# Mutations in an antibody Fv directed at carbon monoxide dehydrogenase subunit G

A largely helical surface crowded with acidic and basic side chains poses a chemical problem for an antibody: polar groups shed water on binding, and the interface must compensate them. The site considered here, on carbon monoxide dehydrogenase subunit G from Bacteroidota, is such a surface. All structures and changes in binding reported below are predictions, not measurements.

Target sequence: MKIKGNYTLSTTPEIFWQMVMDPDVLEKVTPGIKELKALSPDNYEALSEVKVGPVRGNFKGNLSIKDKVEQEGCTLVIDQKSKMGNVIAEIVMTLAPEGEGQTKVEYTGEAKMSGTLASMGQRIMSGVVSTLSKQFFKSMEAEIAARKA

Starting Fv: VH: QVQLVQSGAEVKKPGASVKVSCKASGYTFTDSTMHWVRQAPGQGLEWMGTIRGSSGKTNYAQKFQGRVSMTRDTSTSTVYMELSSLRYEDTAVYYCARRLREPTGGFGPKPTYGLGYWGQGTLVTVSS VL: QSVLTQPASVSGSPGQSITISCTGTSSNIGGIGIVSWYQQHPGKAPKLMIYENSKRPSGVSSRFSGSKSGNTASLTISGLQAEDEADYYCFSYVNSSYRVFGGGTKLTVL

This is the structural model for those sequences.
């Protein structure tokens, strides 16, 4: 499954980078997340509960960050397990200034799913990913607003 | 109802250690971070650190690095704060506190940056 | 001595509005720091009055309001009442390892 999107945030690349690298911020803004357990630098065990359309259940697995270039981008490596199946993904995220006080976040990647998740098909799973992405960026804008006040 | 019940007052000598407990009820212990805050007599509040209920991961204020140890027991929903090499200036009321959580659209409650729930406090007196 | 500066005391008469300031630096309030405010009566645990700069917890009177601008956060209490007489602390969350209380302000209601 291909993943592609972008979002323009009302903050600078510097502030956004500080926020997404703070585990307390990630725990707050990531939909369904219950805990990010640090295993080592840039390597986490994520515990989450998802309730989006037909996708319902607990997910547990690794989240790691590689290829970091401060304030410019990184690669997210995702390996999550659930009773509905597994998700393995690599997502390249890039940041660039866009106009005054704004940052364009672009992301591209590929996800591989197994079990019930795979049998739901690309249309249903694309809708689930879209919902989770919208919630993440909505929550991120709320965090930005709290810091700009 | 969220409740945080702390162990009783303690008297210790300089150089000793003290271990204060905080028993939580009324919420899922493993979904929460516990904060420790102290207050010396006639003084202000001082943040000491945190422990995550599920992982036991700790973060300590720089001032207490090397002297403080926070642990938890998930079977009893209890967090412990141990302060070693006690000095007279460590005489204080020690509070445990938990972040306020609030509902967010379609998902369960999320933590905030506010300390919404507090234990009753534990007086630790350091005297010879 | 705290890096967040509050006046040692503030006073007001019943019915007045008062403001308690909390001044930091670009490393906390003036930057990415997020502020909460706590009320403490003698012998009692602190009570959360304002979180995330301006939000009120359930059960806190709308007479309490918070704001943040530049390096300064402010707690405003309108319609001052006798029970508002207490100590007040600001608290700044900066990141997982850096959180700090202000020195505190004693509010006296005359």
């Amino acid at each position: 499954m291909k993943i592609k999107g972008n979002y323009t945030l009302s903050t600078t690349p510097e502030i956004f980078w500080q926020m997404v690298m703070d585990p307390d911020v990630l725990e707050k803004v990531t939909p369904g997340i219950k805990e990010l357990k640090a295993l080592s630098p840039d390597n986490y065990e994520a515990l989450s509960e998802v309730k989006v359309g037909p996708v319902r259940g607990n997910f547990k697995g690794n989240l790691s960050i590689k290829d970091k270039v401060e304030q410019e981008g990184c690669t997210l490596v995702i390996d999550q397990k659930s009773k509905m199946g597994n998700v393995i993904a690599e997502i390249v995220m890039t940041l660039a200034p866009e106009g005054e006080g704004q940052t364009k976040v672009e992301y591209t990647g590929e996800a591989k799913m197994s079990g019930t998740l795979a049998s739901m098909g690309q249309r249903i799973m694309s809708g689930v990913v879209s919902t989770l992405s919208k919630q993440f960026f909505k929550s991120m804008e709320a965090e930005i607003a709290a810091r700009k006040a | 109802q969220v409740q945080l019940v702390q162990s009783g007052a303690e008297v210790k000598k300089p150089g000793a250690s003290v271990k204060v407990s905080c028993k939580a009820s009324g919420y899922t212990f493993t979904d929460s971070t516990m904060h420790w805050v102290r207050q010396a007599p006639g003084q202000g509040l001082e943040w000491m650190g945190t422990i995550r209920g599920s992982s036991g991961k700790t973060n300590y204020a720089q001032k207490f690095q090397g002297r403080v140890s926070m642990t938890r027991d998930t079977s009893t929903s209890t967090v412990y704060m141990e302060l070693s090499s006690l000095r007279y200036e460590d005489t204080a009321v020690y509070y445990c506190a938990r972040r306020l959580r609030e509902p967010t659209g379609g998902f369960g409650p999320k933590p905030t940056y506010g300390l919404g729930y507090w234990g009753q406090g534990t007086l630790v007196t350091v005297s010879s | 001595q705290s890096v967040l500066t509050q006046p040692a005391s503030v006073s007001g008469s019943p019915g007045q509005s008062i403001t308690i300031s909390c001044t930091g630096t670009s490393s906390n309030i003036g930057g990415i720091g997020i502020v909460s405010w706590y009320q403490q009566h003698p012998g009692k645990a602190p009570k959360l009055m304002i979180y995330e700069n301006s939000k009120r917890p359930s059960g806190v009177s709308s007479r309490f309001s918070g704001s943040k601008s530049g390096n300064t956060a402010s707690l405003t209490i309108s319609g001052l009442q006798a029970e508002d007489e207490a100590d007040y602390y600001c608290f700044s969350y900066v990141n997982s390892s850096y959180r700090v209380f202000g020195g505190g302000t004693k509010l006296t209601v005359l």

Binder residues are marked HC (heavy chain) or LC (light chain) and numbered sequentially along each chain; unmarked residues belong to the target. At the outset, HC Arg52, HC Arg99 and LC Arg99 form salt bridges with the acidic patch of Asp24 and Glu27, while LC Glu52 pairs with Lys28. Each variant is built on the best design so far and compared with it.

## HC p.Ser54Leu

Should HC p.Ser54Leu be made, recognition of the target is predicted to deteriorate. The CDR-H2 serine has no persistent contact, and the leucine variant cannot be placed reliably, so contacts offer no explanation. The starting design is retained.

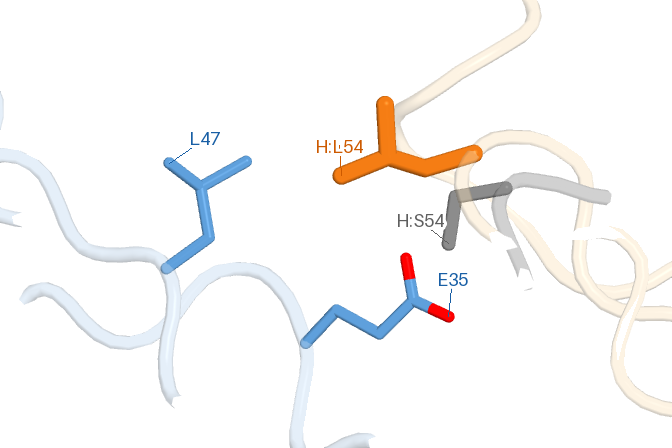
HC p.Ser54Leu near Glu35 and Leu47, with the old side chain gray, the new one orange and target residues blue. Here and below, any dashes link polar atoms that lie close in one sampled model; only those that persist from model to model count as bonds in the text.

## HC p.Tyr113Phe

With HC p.Tyr113Phe, predicted binding comes out about equal. This CDR-H3 tyrosine lies against Lys28 and Glu143, hydrogen-bonding to the latter. Phenylalanine loses that bond but rests on Asp24, Val25 and Lys28, suggesting that the hydroxyl is dispensable. Tyrosine stays.

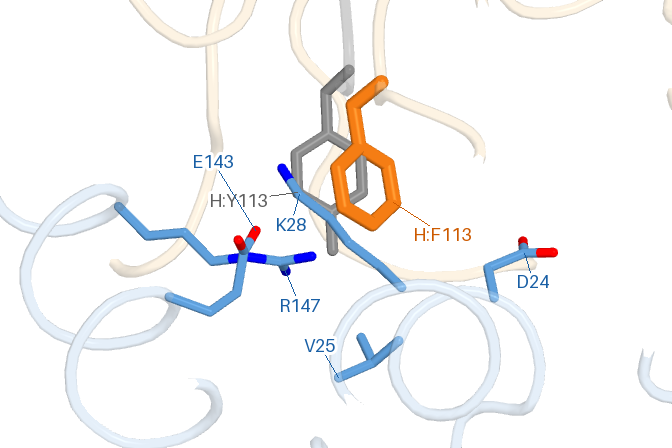
HC p.Tyr113Phe with Asp24, Val25, Lys28 and Glu143.

## HC p.Ser55Glu + HC p.Phe107Tyr

Under HC p.Ser55Glu + HC p.Phe107Tyr, modelled binding improves. In CDR-H2, glutamate reaches Lys37 and Ala38, where serine had no regular partner. In CDR-H3, tyrosine preserves the ring's contacts with Pro31, Gly32 and Gln135 and adds a hydrogen bond to Gln135. Either mutation could be responsible, and both are carried forward.

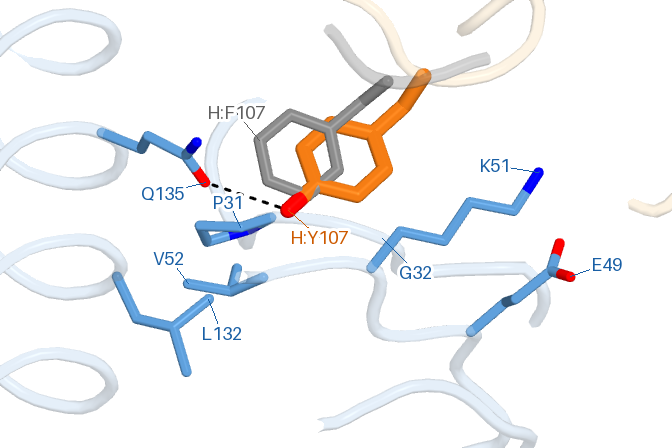
HC p.Phe107Tyr with Pro31, Gly32 and Gln135.

## HC p.Tyr107Ile

Should HC p.Tyr107Ile be introduced, recognition is expected to weaken. Isoleucine still meets Pro31 and Gly32 but loses Gln135 altogether, probably because it lacks both the reach and the polar group of tyrosine. The mutation is discarded.

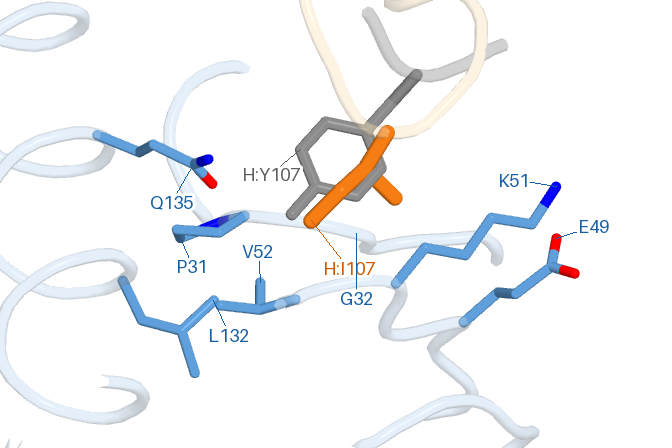
HC p.Tyr107Ile with Pro31, Gly32 and Gln135.

## LC p.Asn53Lys

With LC p.Asn53Lys, computed binding comes out stronger. The CDR-L2 asparagine hydrogen-bonds to the backbone of Ala146; lysine instead engages the backbone of Ala145 and Lys148. A long, cationic donor plausibly suits the exposed carbonyls at the end of this helix. LC Ile32 also gains a backbone hydrogen bond to Arg147, although CDR-H3 gives up some contacts. Lysine is kept.

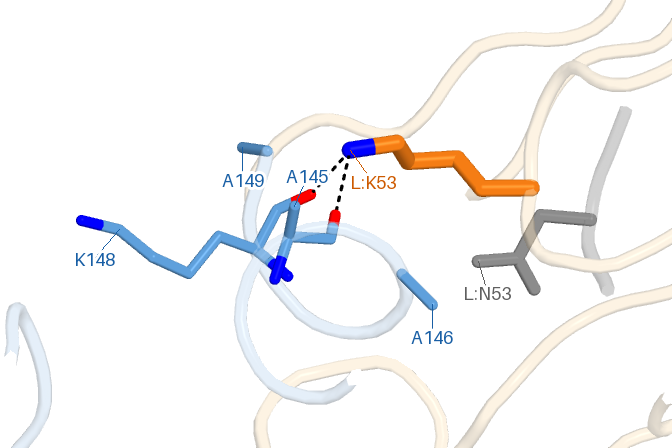
LC p.Asn53Lys with Ala145, Ala146 and Lys148.

## HC p.Tyr107Trp

After HC p.Tyr107Trp, predicted binding holds steady. Tyrosine here touches Gly32 and hydrogen-bonds to Gln135. Tryptophan retains both interactions and extends over Pro31, Val50, Val52 and Leu132. The site apparently accepts a larger aromatic donor without rewarding its extra surface, and tyrosine remains.

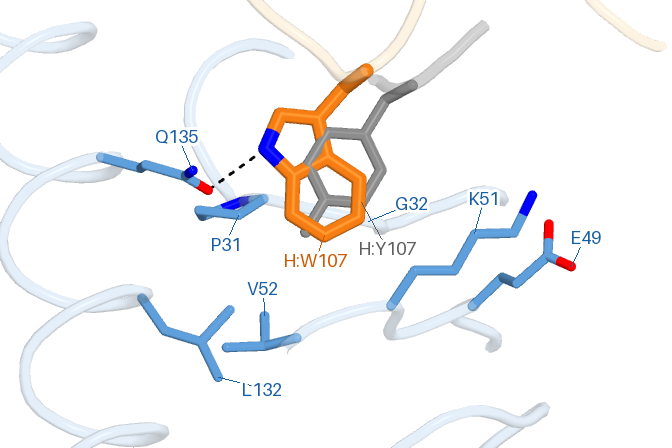
HC p.Tyr107Trp with Pro31, Gly32, Val52, Leu132 and Gln135.

## HC p.Tyr113Ser

Should HC p.Tyr113Ser be made, recognition is predicted to deteriorate sharply. No dependable pose emerges once the ring against Lys28 and Glu143 is removed. Since phenylalanine is tolerated and serine is not, aromatic bulk appears to matter more than a hydroxyl. Serine is rejected.

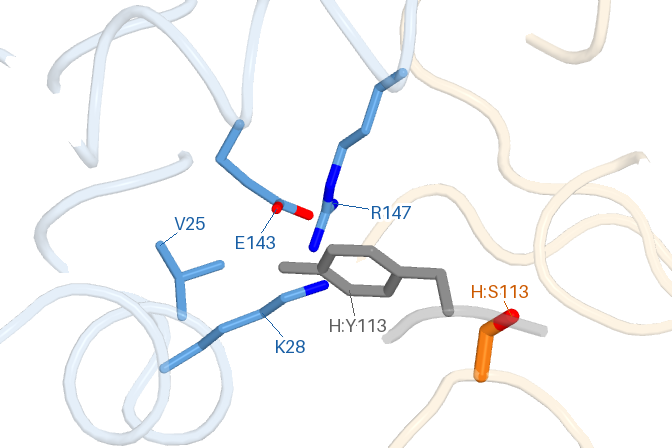
HC p.Tyr113Ser with Lys28 and Glu143.

## HC p.Tyr107Phe + LC p.Lys53Asn

With HC p.Tyr107Phe + LC p.Lys53Asn, modelled binding comes out weaker. Both mutations restore starting residues. Phenylalanine contacts Pro31, Gly32 and Gln135 without the hydrogen bond, and asparagine returns from Ala145 and Lys148 to Ala146. The result agrees with the earlier gain from lysine but does not isolate the tyrosine hydroxyl. Neither reversion is adopted.

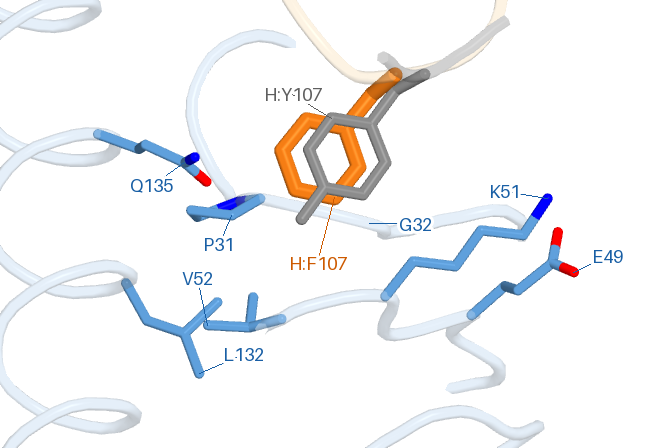
HC p.Tyr107Phe with Pro31, Gly32 and Gln135.

## HC p.Lys110Phe

Under HC p.Lys110Phe, predicted binding deteriorates severely. The CDR-H3 lysine lies along Lys28 and hydrogen-bonds to its backbone, a bond that a phenyl ring cannot supply. The Fv adopts a different pose, with phenylalanine against Lys34, Leu47, Ser48 and Asn58. Lysine may therefore help to fix the binding orientation, and it is retained.

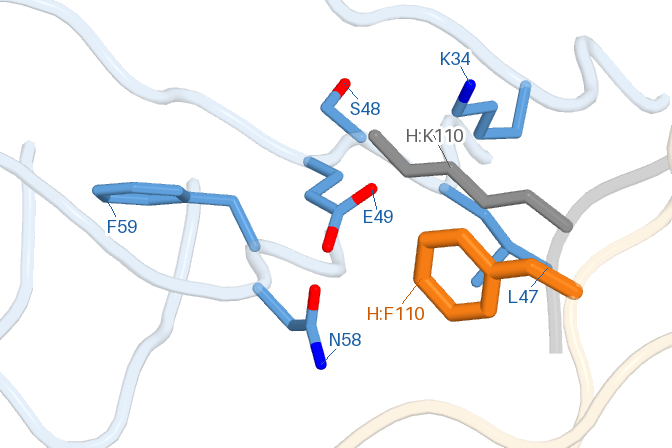
HC p.Lys110Phe with Lys34, Leu47, Ser48 and Asn58, the old binder superimposed on the new pose.

## LC p.Ile32Leu

Should LC p.Ile32Leu be introduced, recognition is expected to decline. This CDR-L1 residue shifts from Gln18 to Ile15 while keeping its backbone hydrogen bond to Arg147. New hydrogen bonds form elsewhere, so the contacts do not readily explain the decline; the β-branched shape may simply fit better. Isoleucine stays.

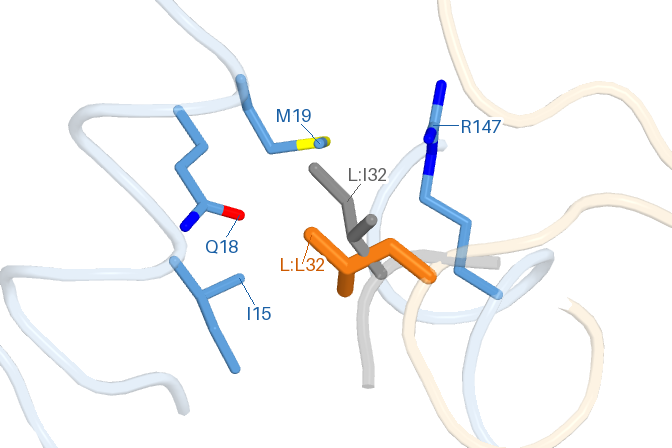
LC p.Ile32Leu with Ile15, Gln18 and Arg147.

## LC p.Gly31Pro

With LC p.Gly31Pro, computed binding comes out stronger. Glycine only grazes Ile15 and Arg147, whereas proline settles against Ile15. Its ring offers nonpolar surface to a nonpolar partner and may also stiffen CDR-L1. Proline is carried forward.

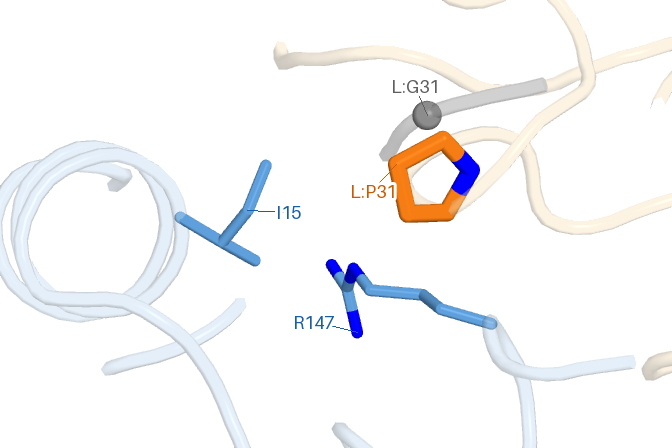
LC p.Gly31Pro with Ile15 and Arg147.

## HC p.Tyr107Leu + LC p.Ile34Leu

After HC p.Tyr107Leu + LC p.Ile34Leu, predicted binding worsens. HC Leu107 loses the bond to Gln135 and merely brushes Gly32 and Glu49, while LC Leu34, in CDR-L1, preserves the contacts with Ala146 and Arg147. The earlier isoleucine variant casts suspicion on the HC mutation, although the effects are not separated. Both are discarded.

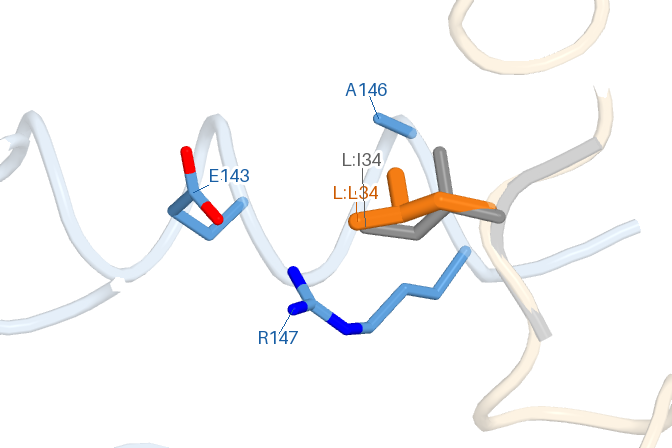
LC p.Ile34Leu with Glu143, Ala146 and Arg147.

## HC p.Arg99Lys

Should HC p.Arg99Lys be made, recognition is predicted to continue essentially unaltered. By now this CDR-H3 arginine has only marginal contact with Asp24 and Glu27, and lysine just reaches Asp24. Exchanging cations at so loose a contact seems to matter little, even though HC Ser54 gains a hydrogen bond to Glu35. Arginine remains.

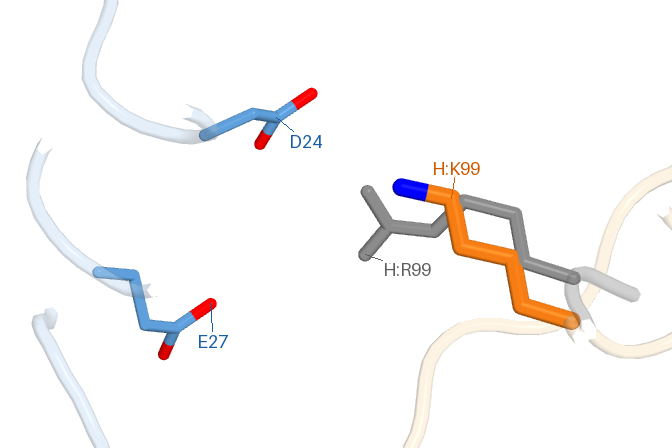
HC p.Arg99Lys with Asp24 and Glu27.

## HC p.Glu55Gln + HC p.Pro111Trp

With HC p.Glu55Gln + HC p.Pro111Trp, modelled binding comes out stronger. Glutamine loosens the contact with Lys37. In CDR-H3, where proline scarcely reaches Lys28, tryptophan covers Asp24 and Lys28 and forms a backbone hydrogen bond with the latter. HC Ser54 also bonds to Glu35. An indole against the aliphatic stem of a lysine is an attractive explanation, but neither mutation is tested alone. Both are kept.

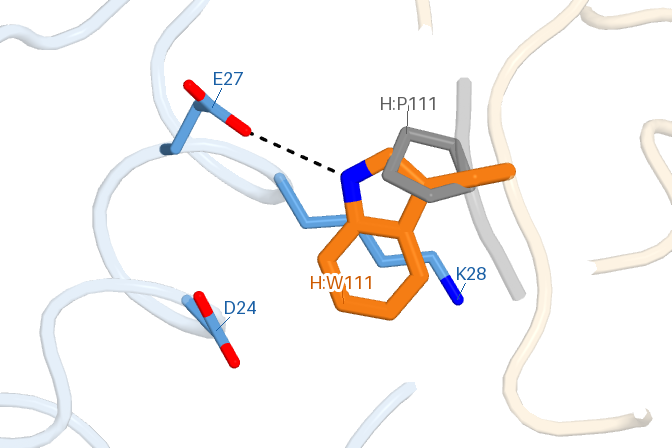
HC p.Pro111Trp with Asp24, Glu27 and Lys28.

## LC p.Tyr93Trp

Under LC p.Tyr93Trp, predicted binding deteriorates. The CDR-L3 tyrosine hydrogen-bonds to Asp22 and Asp24, whereas tryptophan makes no lasting contact, and LC Ile32 loses its hold on Gln18 and Arg147. The carboxylates seem to need a precisely placed donor, which the bulkier indole does not provide. Tyrosine is retained.

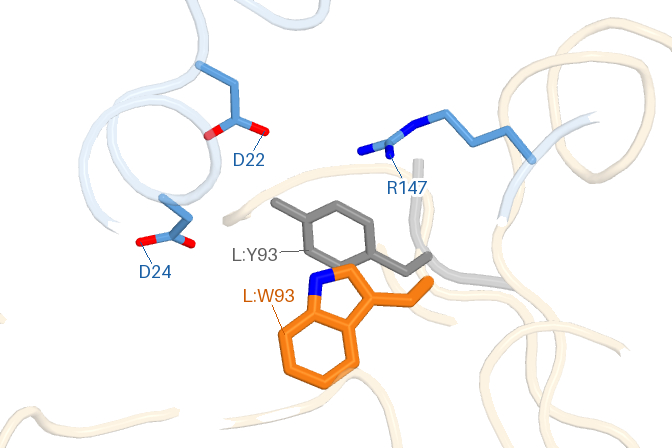
LC p.Tyr93Trp with Asp22, Asp24 and Arg147.

## HC p.Ser54Arg + LC p.Glu52Met

Should HC p.Ser54Arg + LC p.Glu52Met be introduced, recognition is expected to deteriorate greatly. The complex cannot be modelled with confidence. Arginine replaces the serine bonded to Glu35, and methionine removes the CDR-L2 charge that pairs with Lys28. Either crowding or the lost salt bridge could be responsible, and neither mutation is adopted.

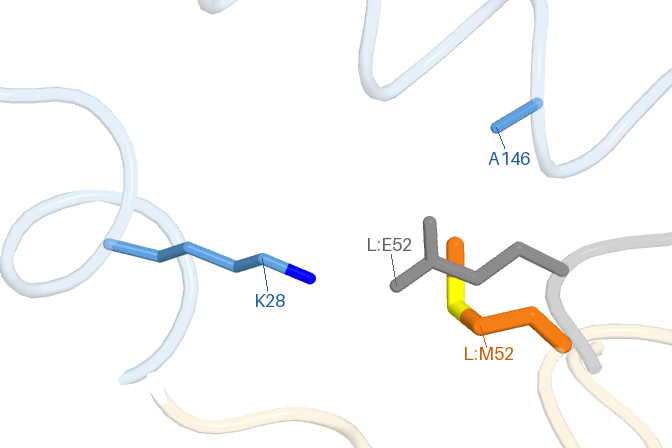
LC p.Glu52Met with Lys28 and Ala146.

## LC p.Asn95Thr + LC p.Ser96Thr

With LC p.Asn95Thr + LC p.Ser96Thr, computed binding comes out weaker. In CDR-L3, LC Thr95 remains peripheral, near Gln18 and Asp22. LC Thr96 keeps serine's contact with Asp24 and adds hydrogen bonds to Asp22 and Asp24. These gains leave the decline unexplained, and the pair is discarded.

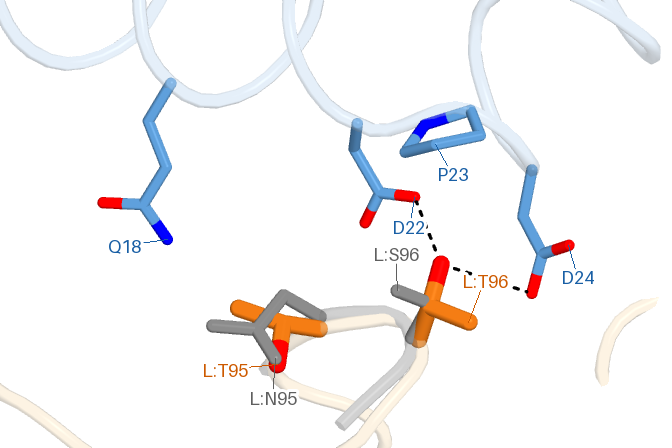
LC p.Asn95Thr + LC p.Ser96Thr with Gln18, Asp22 and Asp24.

## The resulting design

The best design overall carries HC p.Ser55Gln + HC p.Phe107Tyr + HC p.Pro111Trp + LC p.Gly31Pro + LC p.Asn53Lys. It is predicted to bind far better than the starting Fv, through a confidently modelled interface.

Final Fv: VH: QVQLVQSGAEVKKPGASVKVSCKASGYTFTDSTMHWVRQAPGQGLEWMGTIRGSQGKTNYAQKFQGRVSMTRDTSTSTVYMELSSLRYEDTAVYYCARRLREPTGGYGPKWTYGLGYWGQGTLVTVSS VL: QSVLTQPASVSGSPGQSITISCTGTSSNIGPIGIVSWYQQHPGKAPKLMIYEKSKRPSGVSSRFSGSKSGNTASLTISGLQAEDEADYYCFSYVNSSYRVFGGGTKLTVL

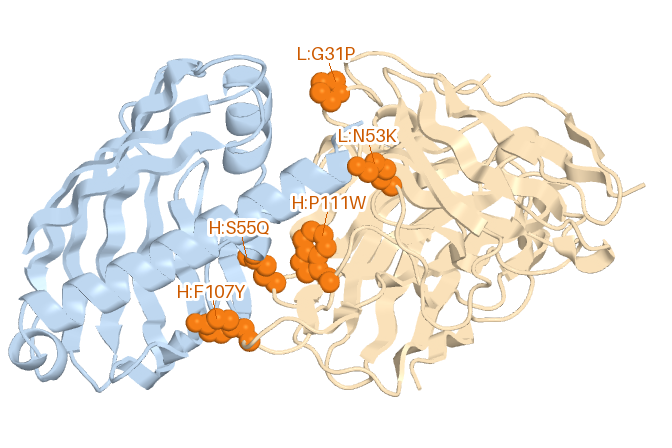
The final complex, with the target pale blue, the binder pale orange and side chains that differ from the start as orange spheres.

## What the target asks of a binder

The predictions favor an interface centred on Lys28 and the neighbouring acidic patch. Around Lys28 they support an aromatic ring at HC 113 and lysine at HC 110, accompanied by LC Glu52 and HC Trp111, whose individual contributions are unresolved. At the acidic patch, LC Tyr93 donates hydrogen bonds to Asp22 and Asp24, while HC Arg52 and LC Arg99, neither of them varied, pair with Glu27 and Asp24.

Further out, the models prefer an aromatic donor, tyrosine or tryptophan, at HC 107 facing Gln135, and lysine at LC 53 for the backbone of Ala145 and Lys148. Proline at LC 31 and isoleucine at LC 32 suit the surface around Ile15 and Gln18.

The predictions disfavor aliphatic replacements at HC 107, a small residue at HC 113, phenylalanine at HC 110 and tryptophan at LC 93. HC 54 is best left as serine, since both variants that enlarge it fare worse. Additional contacts alone do not assure stronger predicted binding.